# Which side chains suit a Knr4/Smi1-like domain? A minibinder worked through mutation by mutation

The residue that gives this site its character is a histidine on a strand of the target, with a group of aspartates on the neighboring strands and loops. Tryptophan, proline and isoleucine side chains offer greasier surface elsewhere in the site. The target is a Knr4/Smi1-like domain-containing protein from Planctomycetota, and the binder is an 83-residue minibinder.

Target: MEFDAFRQFVESNIDWFRGRLPETESTLARYEADLGCRLPASIKWLLSTHGYWHATGIPNLNESVALTLELRQSITLPNHFVILADHSDGGVVVLDSSSPTLDGEFTIHDVDATALHGLDSQPLAPDIFYNSFGRYAESVLESQRSIIAPPDVTYDPLAFGD

Starting binder: SEEERKERKEIRRHASFIWSHLKDEVLFLLEEKPLEEAKEDIEKIFDKYMPMIIDDDPDADEIKEYLAKKFNELLEELIKENQ

This is the structural model for those sequences.
């Protein structure tokens, strides 16, 4: 999914994506510096424009960066992998910054947590593969929609913080 | 089987996303009032999400059990932090 198509997708579904605590550009740049790799423009735009909503598929990037750096030390996670979301026995969502697409995106891998071990000597074996963050975010929205009543004005999480 | 494992993983993923919404509401509430004053409001938040789960989903009971477990864990942690 190209970046312009991703923006249209988010804005057409804004009640599912509008969150809180938008990131600043300086905070996102700090995360990239700590990780030693770039984040896709789609992720940076979403988090700086709308912040954190669980339909985004990224619950908290600061915690995700901290976990990524911890796993690099504790289980030798390769430096080109970034944890986006840790759902425990619901799986782990991993960005592969070494796999750029023609759209300037990176691949997203949905794996069991046990599949994160030994990656210094073998490739990641995903349960589900996405060609872009936008495809992953589309999957998250469809998953949420199947479980929770359709959104309306009263479901907006920002109405909380008003 | 591999297919059964993927289905159970997806059920847990769904429950985790619902939990994230619920947890955020509780944490926002606690930015505004102390835990001692918020206990009834926290229970109302939990009770808000239970009916939103689509009842004719074959996985609804498992999702509800997961959420109840996560909710009790959160309450225990909040009580510890408040001591």
């Amino acid at each position: 999914m190209e970046f312009d198509a991703f923006r249209q997708f988010v804005e057409s579904n804004i009640d599912w994506f509008r969150g809180r605590l938008p990131e600043t550009e300086s905070t996102l740049a700090r995360y990239e510096a700590d990780l030693g790799c770039r984040l896709p423009a789609s992720i940076k735009w979403l988090l700086s424009t709308h912040g954190y909503w669980h339909a985004t598929g990224i619950p908290n990037l600061n915690e995700s960066v901290a976990l990524t750096l911890e796993l690099r030390q504790s289980i030798t996670l390769p430096n080109h992998f970034v944890i986006l979301a840790d759902h425990s026995d619901g799986g782990v969502v991993v960005l592969d910054s070494s796999s750029p697409t023609l759209d300037g995106e990176f691949t997203i891998h949905d794996v069991d947590a046990t599949a994160l071990h030994g990656l210094d000597s073998q490739p990641l074996a995903p349960d589900i593969f996405y060609n872009s963050f936008g495809r992953y975010a589309e999957s998250v929205l469809e998953s949420q929609r199947s479980i929770i009543a359709p959104p309306d004005v009263t479901y907006d999480p920002l109405a909380f913080g008003d | 089987s591999e297919e059964e494992r993927k289905e159970r993983k997806e059920i847990r993923r769904h429950a985790s996303f619902i939990w994230s919404h619920l947890k955020d509401e509780v944490l926002f509430l606690l930015e505004e009032k102390p835990l001692e004053e918020a206990k009834e409001d926290i229970e109302k938040i939990f009770d808000k999400y239970m009916p939103m789960i689509i009842d004719d989903d074959p996985d609804a009971d498992e999702i509800k059990e997961y959420l109840a477990k996560k909710f009790n864990e959160l309450l225990e942690e909040l009580i510890k932090e408040n001591q």

The histidine is His87, and the aspartates include Asp110, Asp112 and Asp127. In the starting model, the binder's helix 1 supplied most of the contacts, while helix 2 and the loop after it reached Ile147 and Ile148 of the target. All structures and binding outcomes here were computed by a prediction model, not measured, so whether any of these designs really binds is unknown. Each round tested one mutation on the best design so far.

## Helix 1 beside Ile148 and the acidic strands

Round 1 was p.Ile18Val. Ile18, on the binder's helix 1, packed against the target's Ile148. The swap was computed to be neutral, so the best design so far stayed as it was. Val18 kept the contact with Ile148, probably because valine is also greasy and only slightly smaller.

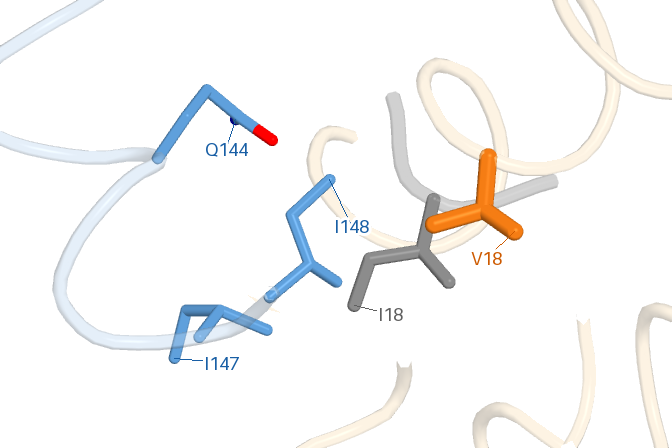
Close-up of p.Ile18Val, with the old side chain in gray, the new one in orange and the target's Gln144, Ile147 and Ile148 in blue. Only one of the repeated predictions is pictured each time, with dashes for its possible hydrogen bonds; only those that persist from model to model count as bonds in the text.

Round 2 was p.Lys9Asp, also on helix 1. Lys9 lay against the target's Gly90 and Gly91 and formed salt bridges with Asp110, Asp112 and Asp127. The mutation was computed to be unfavorable and was dropped. The model could not place Asp9 with confidence. The likely reason is charge: a positive side chain among three aspartates had become a negative one.

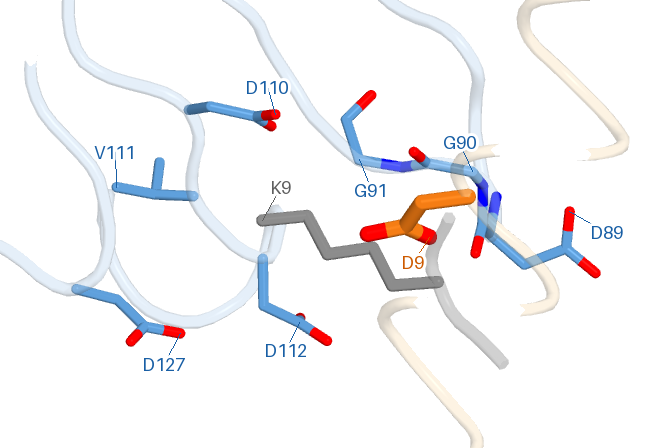
Close-up of p.Lys9Asp near the target's Asp110, Asp112 and Asp127.

Round 3 was p.Arg12Met. Arg12 packed against the target's Asp89 and made a salt bridge with it. Losing that charge was computed to be neutral, and Arg12 stayed. Met12 still lay against Asp89, and the binder's Arg13 gained contact with Gly90. The remaining packing may have made up for the lost salt bridge.

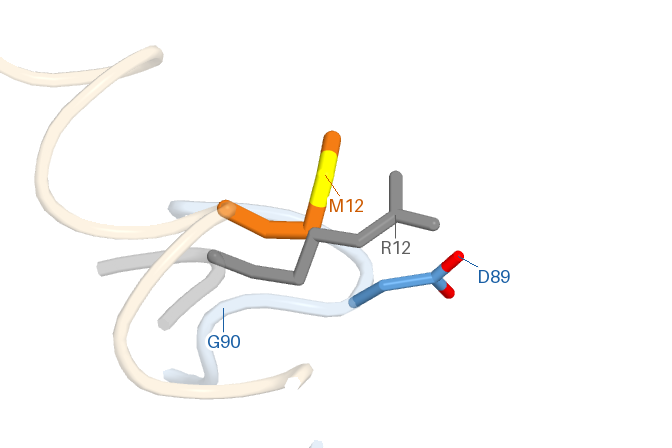
Close-up of p.Arg12Met with the target's Asp89 and Gly90.

## Helix 1 from His54 to Asp127

Round 4 was p.Asp24Glu. Asp24 touched the target's His54 and hydrogen-bonded to it. The longer acid was computed to be neither favorable nor unfavorable, so Asp24 was kept. Glu24 still packed on His54, but its hydrogen bond now went to Asn60. Its extra length probably allowed that exchange of one polar partner for another.

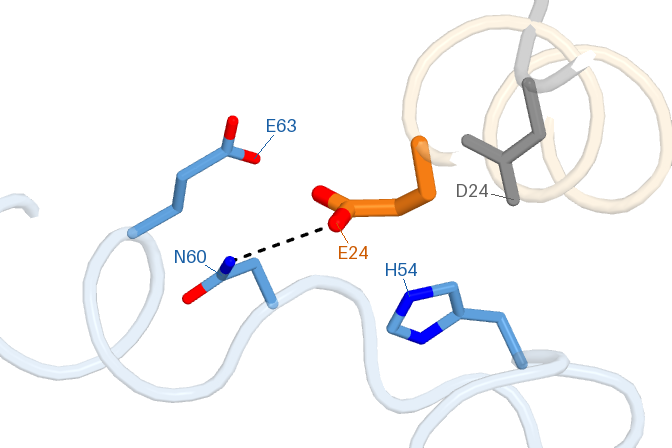
Close-up of p.Asp24Glu with the target's His54, Asn60 and Glu63.

Round 5 was p.His14Ser. His14 hydrogen-bonded to the target's Ser143 and packed on Ser143 and Ile147. This change, too, was computed to be neutral and was not carried forward. Ser14 touched Ile148 instead, and the whole binder shifted. Phe17 gained contacts with Ala55 and Ile148, while Lys9 lost its salt bridge with Asp112. With so much moving at once, the result says little about His14 alone.

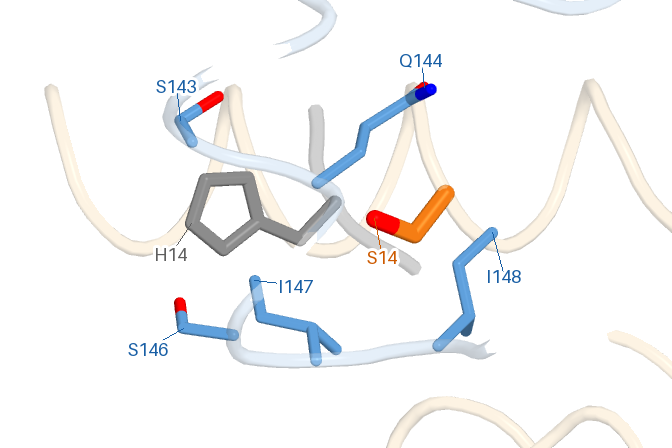
Close-up of p.His14Ser with the target's Ser143, Gln144, Ser146, Ile147 and Ile148.

Round 6 was p.Glu2Ser, near the start of helix 1. Glu2 sat close to the target's Asp127, a pairing of like charges. Removing the charge was computed to make no real difference, and Glu2 stayed. Ser2 had no steady contact with the target. The pose shifted again, and Phe17 lost its packing on His87 and Val140. Any relief from repulsion at Asp127 was probably small.

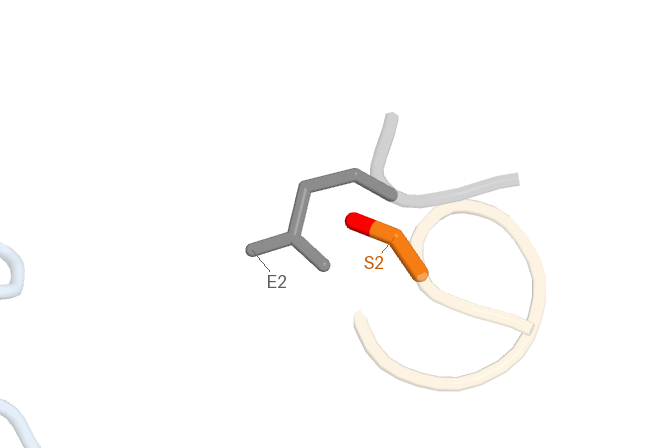
Close-up of p.Glu2Ser, with the old binder laid onto the new pose and no target residue near enough to be drawn.

## Helix 2 and the middle of helix 1

Round 7 was p.Met52Val, on helix 2. Met52 packed on the target's Ile148. The outcome was computed to be neutral, leaving the best design so far unchanged. Val52 reached both Ile147 and Ile148, but the pose shifted, and Ile54 lost its backbone-to-backbone hydrogen bond with Ile147. One greasy side chain had replaced another, which may be why little changed overall.

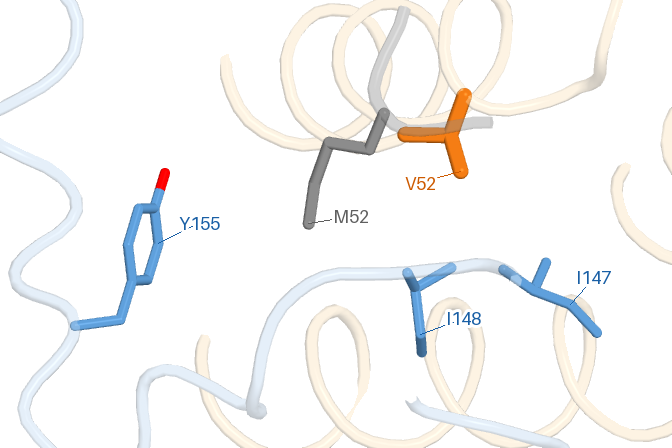
Close-up of p.Met52Val with the target's Ile147, Ile148 and Tyr155.

Round 8 was p.Phe17Ser, in the middle of helix 1. Phe17 packed on the target's Gly57, His87, Val140 and Gln144. Replacing it was computed to be neutral, and Phe17 was retained. Ser17 only grazed His54, Gly57, His87 and Gln144. Elsewhere, His14 gained contact with Gln144, and Met52 with Pro151. The contacts do not clearly explain why losing a large aromatic ring cost so little here.

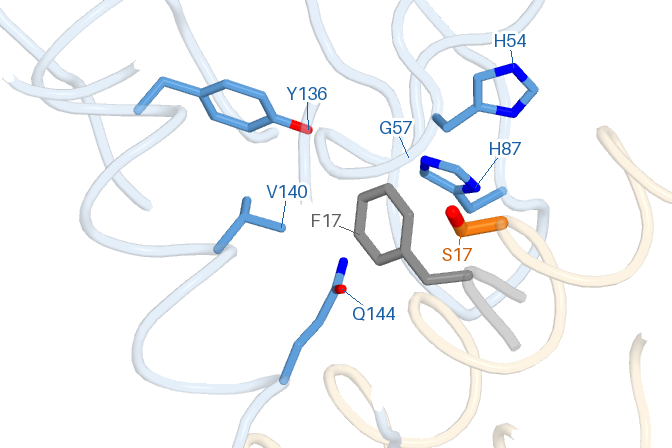
Close-up of p.Phe17Ser with the target's His54, Gly57, His87, Tyr136, Val140 and Gln144.

Round 9 was p.Ser20Thr. Ser20 packed on the target's His54. The extra methyl group was computed to be neutral, so serine remained. Thr20 touched Pro59 as well as His54, and the binder's Ile63 gained contact with Ile147. The added surface was probably too small to matter much.

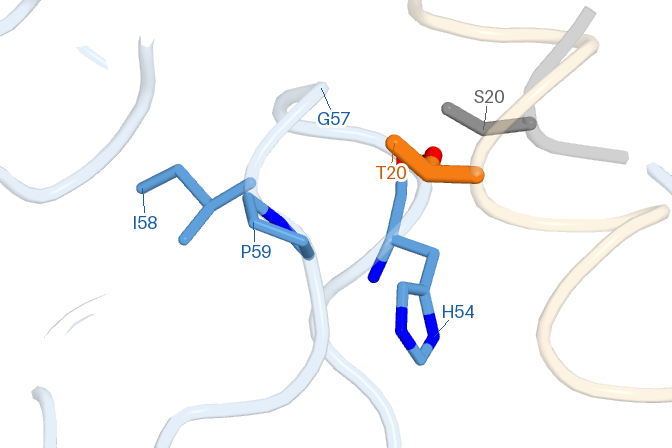
Close-up of p.Ser20Thr with the target's His54, Gly57, Ile58 and Pro59.

## The acidic strands again, then the Arg20 loop

Round 10 returned to Lys9 with p.Lys9Trp. The lysine still packed on the target's Gly90 and Gly91 and bridged to Asp110, Asp112 and Asp127. Tryptophan was computed to be unfavorable and was rejected. As with aspartate, the new side chain had no confidently predicted position. The two replacements differ greatly in size, but both lack lysine's positive charge, which is the likeliest common cause.

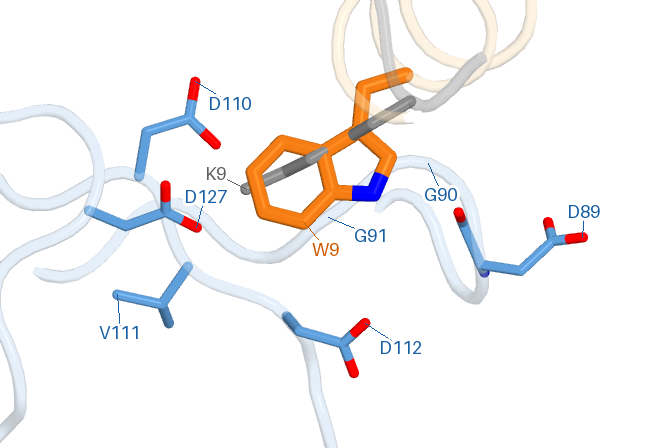
Close-up of p.Lys9Trp with the target's Asp89, Gly90, Gly91, Asp110, Asp112 and Asp127.

Round 11 was p.Glu25Asp, on helix 1. Glu25 made only slight contact with the target's Phe160. The shorter acid was computed to be favorable and was carried forward. Asp25 formed a salt bridge with the target's Arg20, and His21 gained a hydrogen bond to the backbone of His54. Lys9 lost its bridge to Asp110, and Met52 its contact with Ile148. The new pairing of opposite charges probably helped.

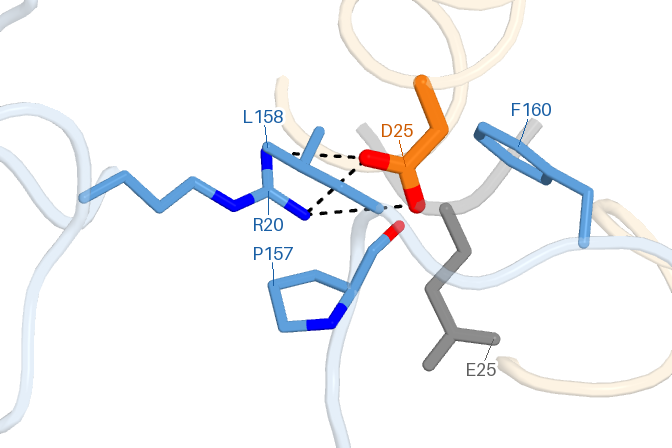
Close-up of p.Glu25Asp with the target's Arg20, Pro157, Leu158 and Phe160.

Round 12 was p.Tyr49Asp, on helix 2. Tyr49 hydrogen-bonded to the target's Arg20. The mutation was computed to be unfavorable, and Tyr49 stayed. Asp49 hydrogen-bonded to Tyr155 instead. Lys23 gained a salt bridge with Glu63, but His21 lost its hydrogen bonds to the backbone of His54 and Ala55. Loss of the tyrosine's aromatic bulk may have contributed.

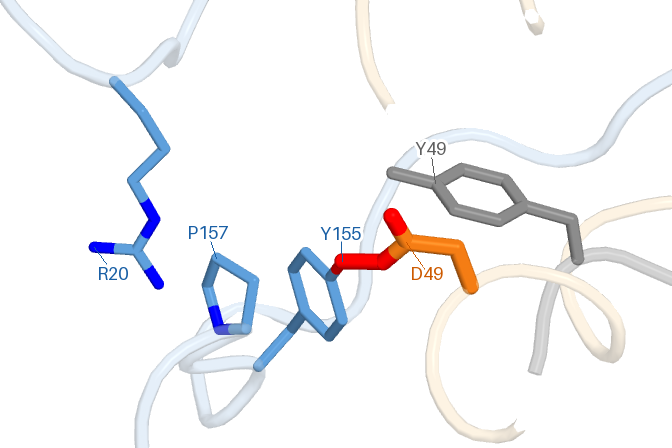
Close-up of p.Tyr49Asp with the target's Arg20, Tyr155 and Pro157.

Round 13 was p.His21Asp, on helix 1. His21 packed on the target's Trp53, His54 and Ala55 and hydrogen-bonded to the backbone of the last two. The mutation was computed to be strongly favorable and joined the best design so far. Asp21 still touched Trp53, and its own backbone hydrogen-bonded to Arg20. Phe17 and Ser20 gained contact with Pro59, and Lys23 with Glu63. A negative charge near Arg20 is a plausible reason.

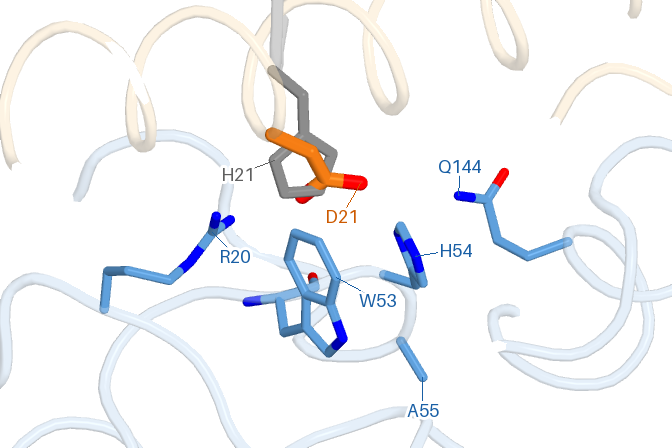
Close-up of p.His21Asp with the target's Arg20, Trp53, His54, Ala55 and Gln144.

## The Ile147 edge and the surface around His87

Round 14 was p.Asp57Glu, in a binder loop. Asp57 packed on the target's Ile147. Lengthening the acid was computed to be favorable, and Glu57 was carried forward. It touched the same isoleucine. Elsewhere, Asp21 lost its packing on Trp53, and Asp24 came near Glu63, which has the same charge. These contacts do not explain the gain.

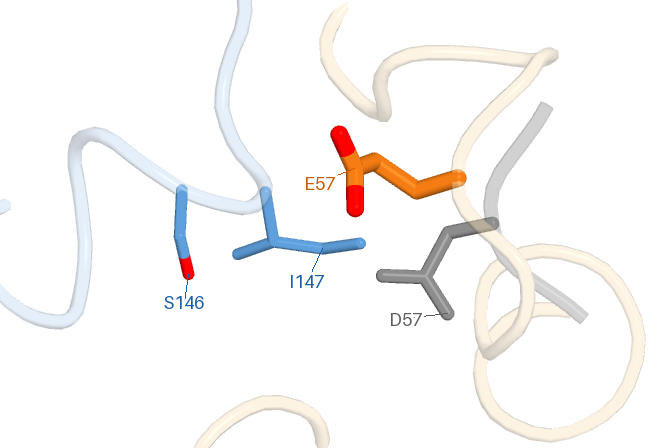
Close-up of p.Asp57Glu with the target's Ser146 and Ile147.

Round 15 was p.Phe17Leu. By now Phe17 packed on the target's Gly57, Pro59, His87, Val140 and Gln144. Leucine was computed to be strongly unfavorable, so phenylalanine stayed. Leu17 touched only His54, Gly57 and His87, and Arg13 lost its hydrogen bond to the backbone of Gly90. The smaller contact surface may matter, but serine had been neutral in an earlier version of the design, so loss of the ring alone cannot account for both results.

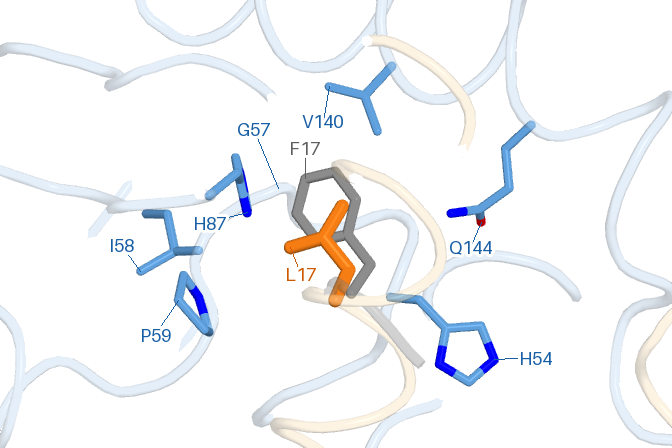
Close-up of p.Phe17Leu with the target's His54, Gly57, Pro59, His87, Val140 and Gln144.

Round 16 was p.Ile54Leu, in the loop after helix 2. Ile54 packed on the target's Ile147, Ile148 and Ala149 and shared a backbone-to-backbone hydrogen bond with Ile147. The swap was computed to be unfavorable and was not kept. Leu54 made all the same contacts, so they offer no explanation.

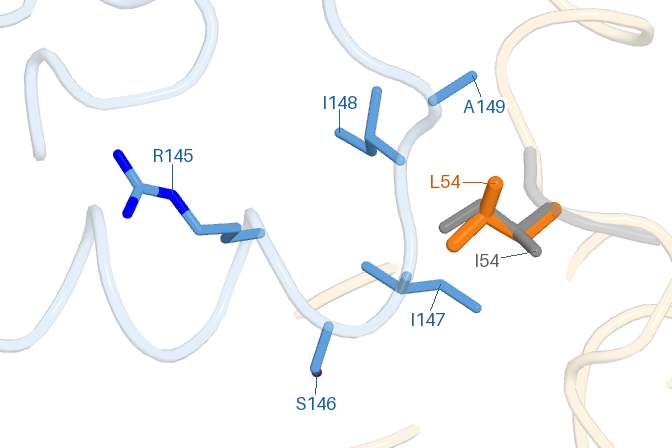
Close-up of p.Ile54Leu with the target's Arg145, Ser146, Ile147, Ile148 and Ala149.

## The final complex

The best design overall was the one reached in round 14, carrying p.Glu25Asp, p.His21Asp and p.Asp57Glu. It was computed to be strongly favorable relative to the start, with a confidently predicted interface. In this model both Asp21 and Asp25 formed salt bridges with the target's Arg20.

Final binder: SEEERKERKEIRRHASFIWSDLKDDVLFLLEEKPLEEAKEDIEKIFDKYMPMIIDDEPDADEIKEYLAKKFNELLEELIKENQ

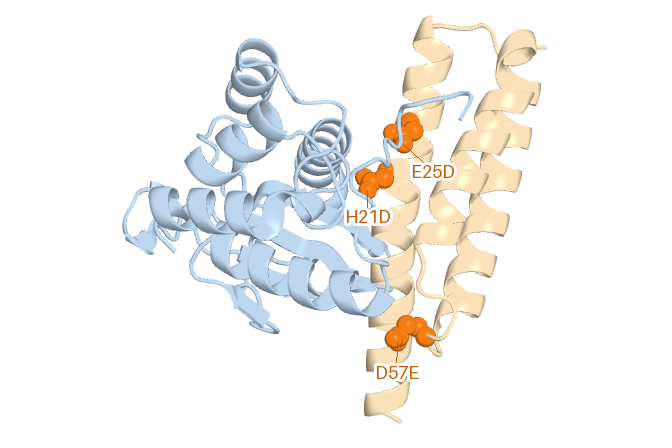
The whole final complex, with the target in pale blue, the binder in pale orange and the side chains that differ from the start as orange spheres.

## What this target wants from a binder

The predictions favor a positive side chain at binder position 9, facing the target's Asp110, Asp112 and Asp127. Both aspartate and tryptophan were unfavorable there, so giving up the lysine is the clearest thing to avoid. Arg12 was more forgiving: methionine was neutral beside Asp89.

Near the target's Arg20, the predictions favor acids at positions 21 and 25. At 25, aspartate did better than glutamate, so length seems to matter as well as charge. An acid is not welcome everywhere nearby, though: tyrosine was preferred to aspartate at 49.

Around His87 and Pro59, phenylalanine is the safer choice at 17. Leucine was strongly unfavorable in the later design, although serine was neutral in the starting one, so the need for an aromatic ring may depend on the rest of the interface. Along the Ile147 edge, isoleucine was preferred to leucine at 54, and glutamate to aspartate at 57, for reasons the contacts leave open.

Positions 2, 14, 18, 20, 24 and 52 each tolerated the one change tried, but only in the starting design. Those neutral results may not hold in the final one.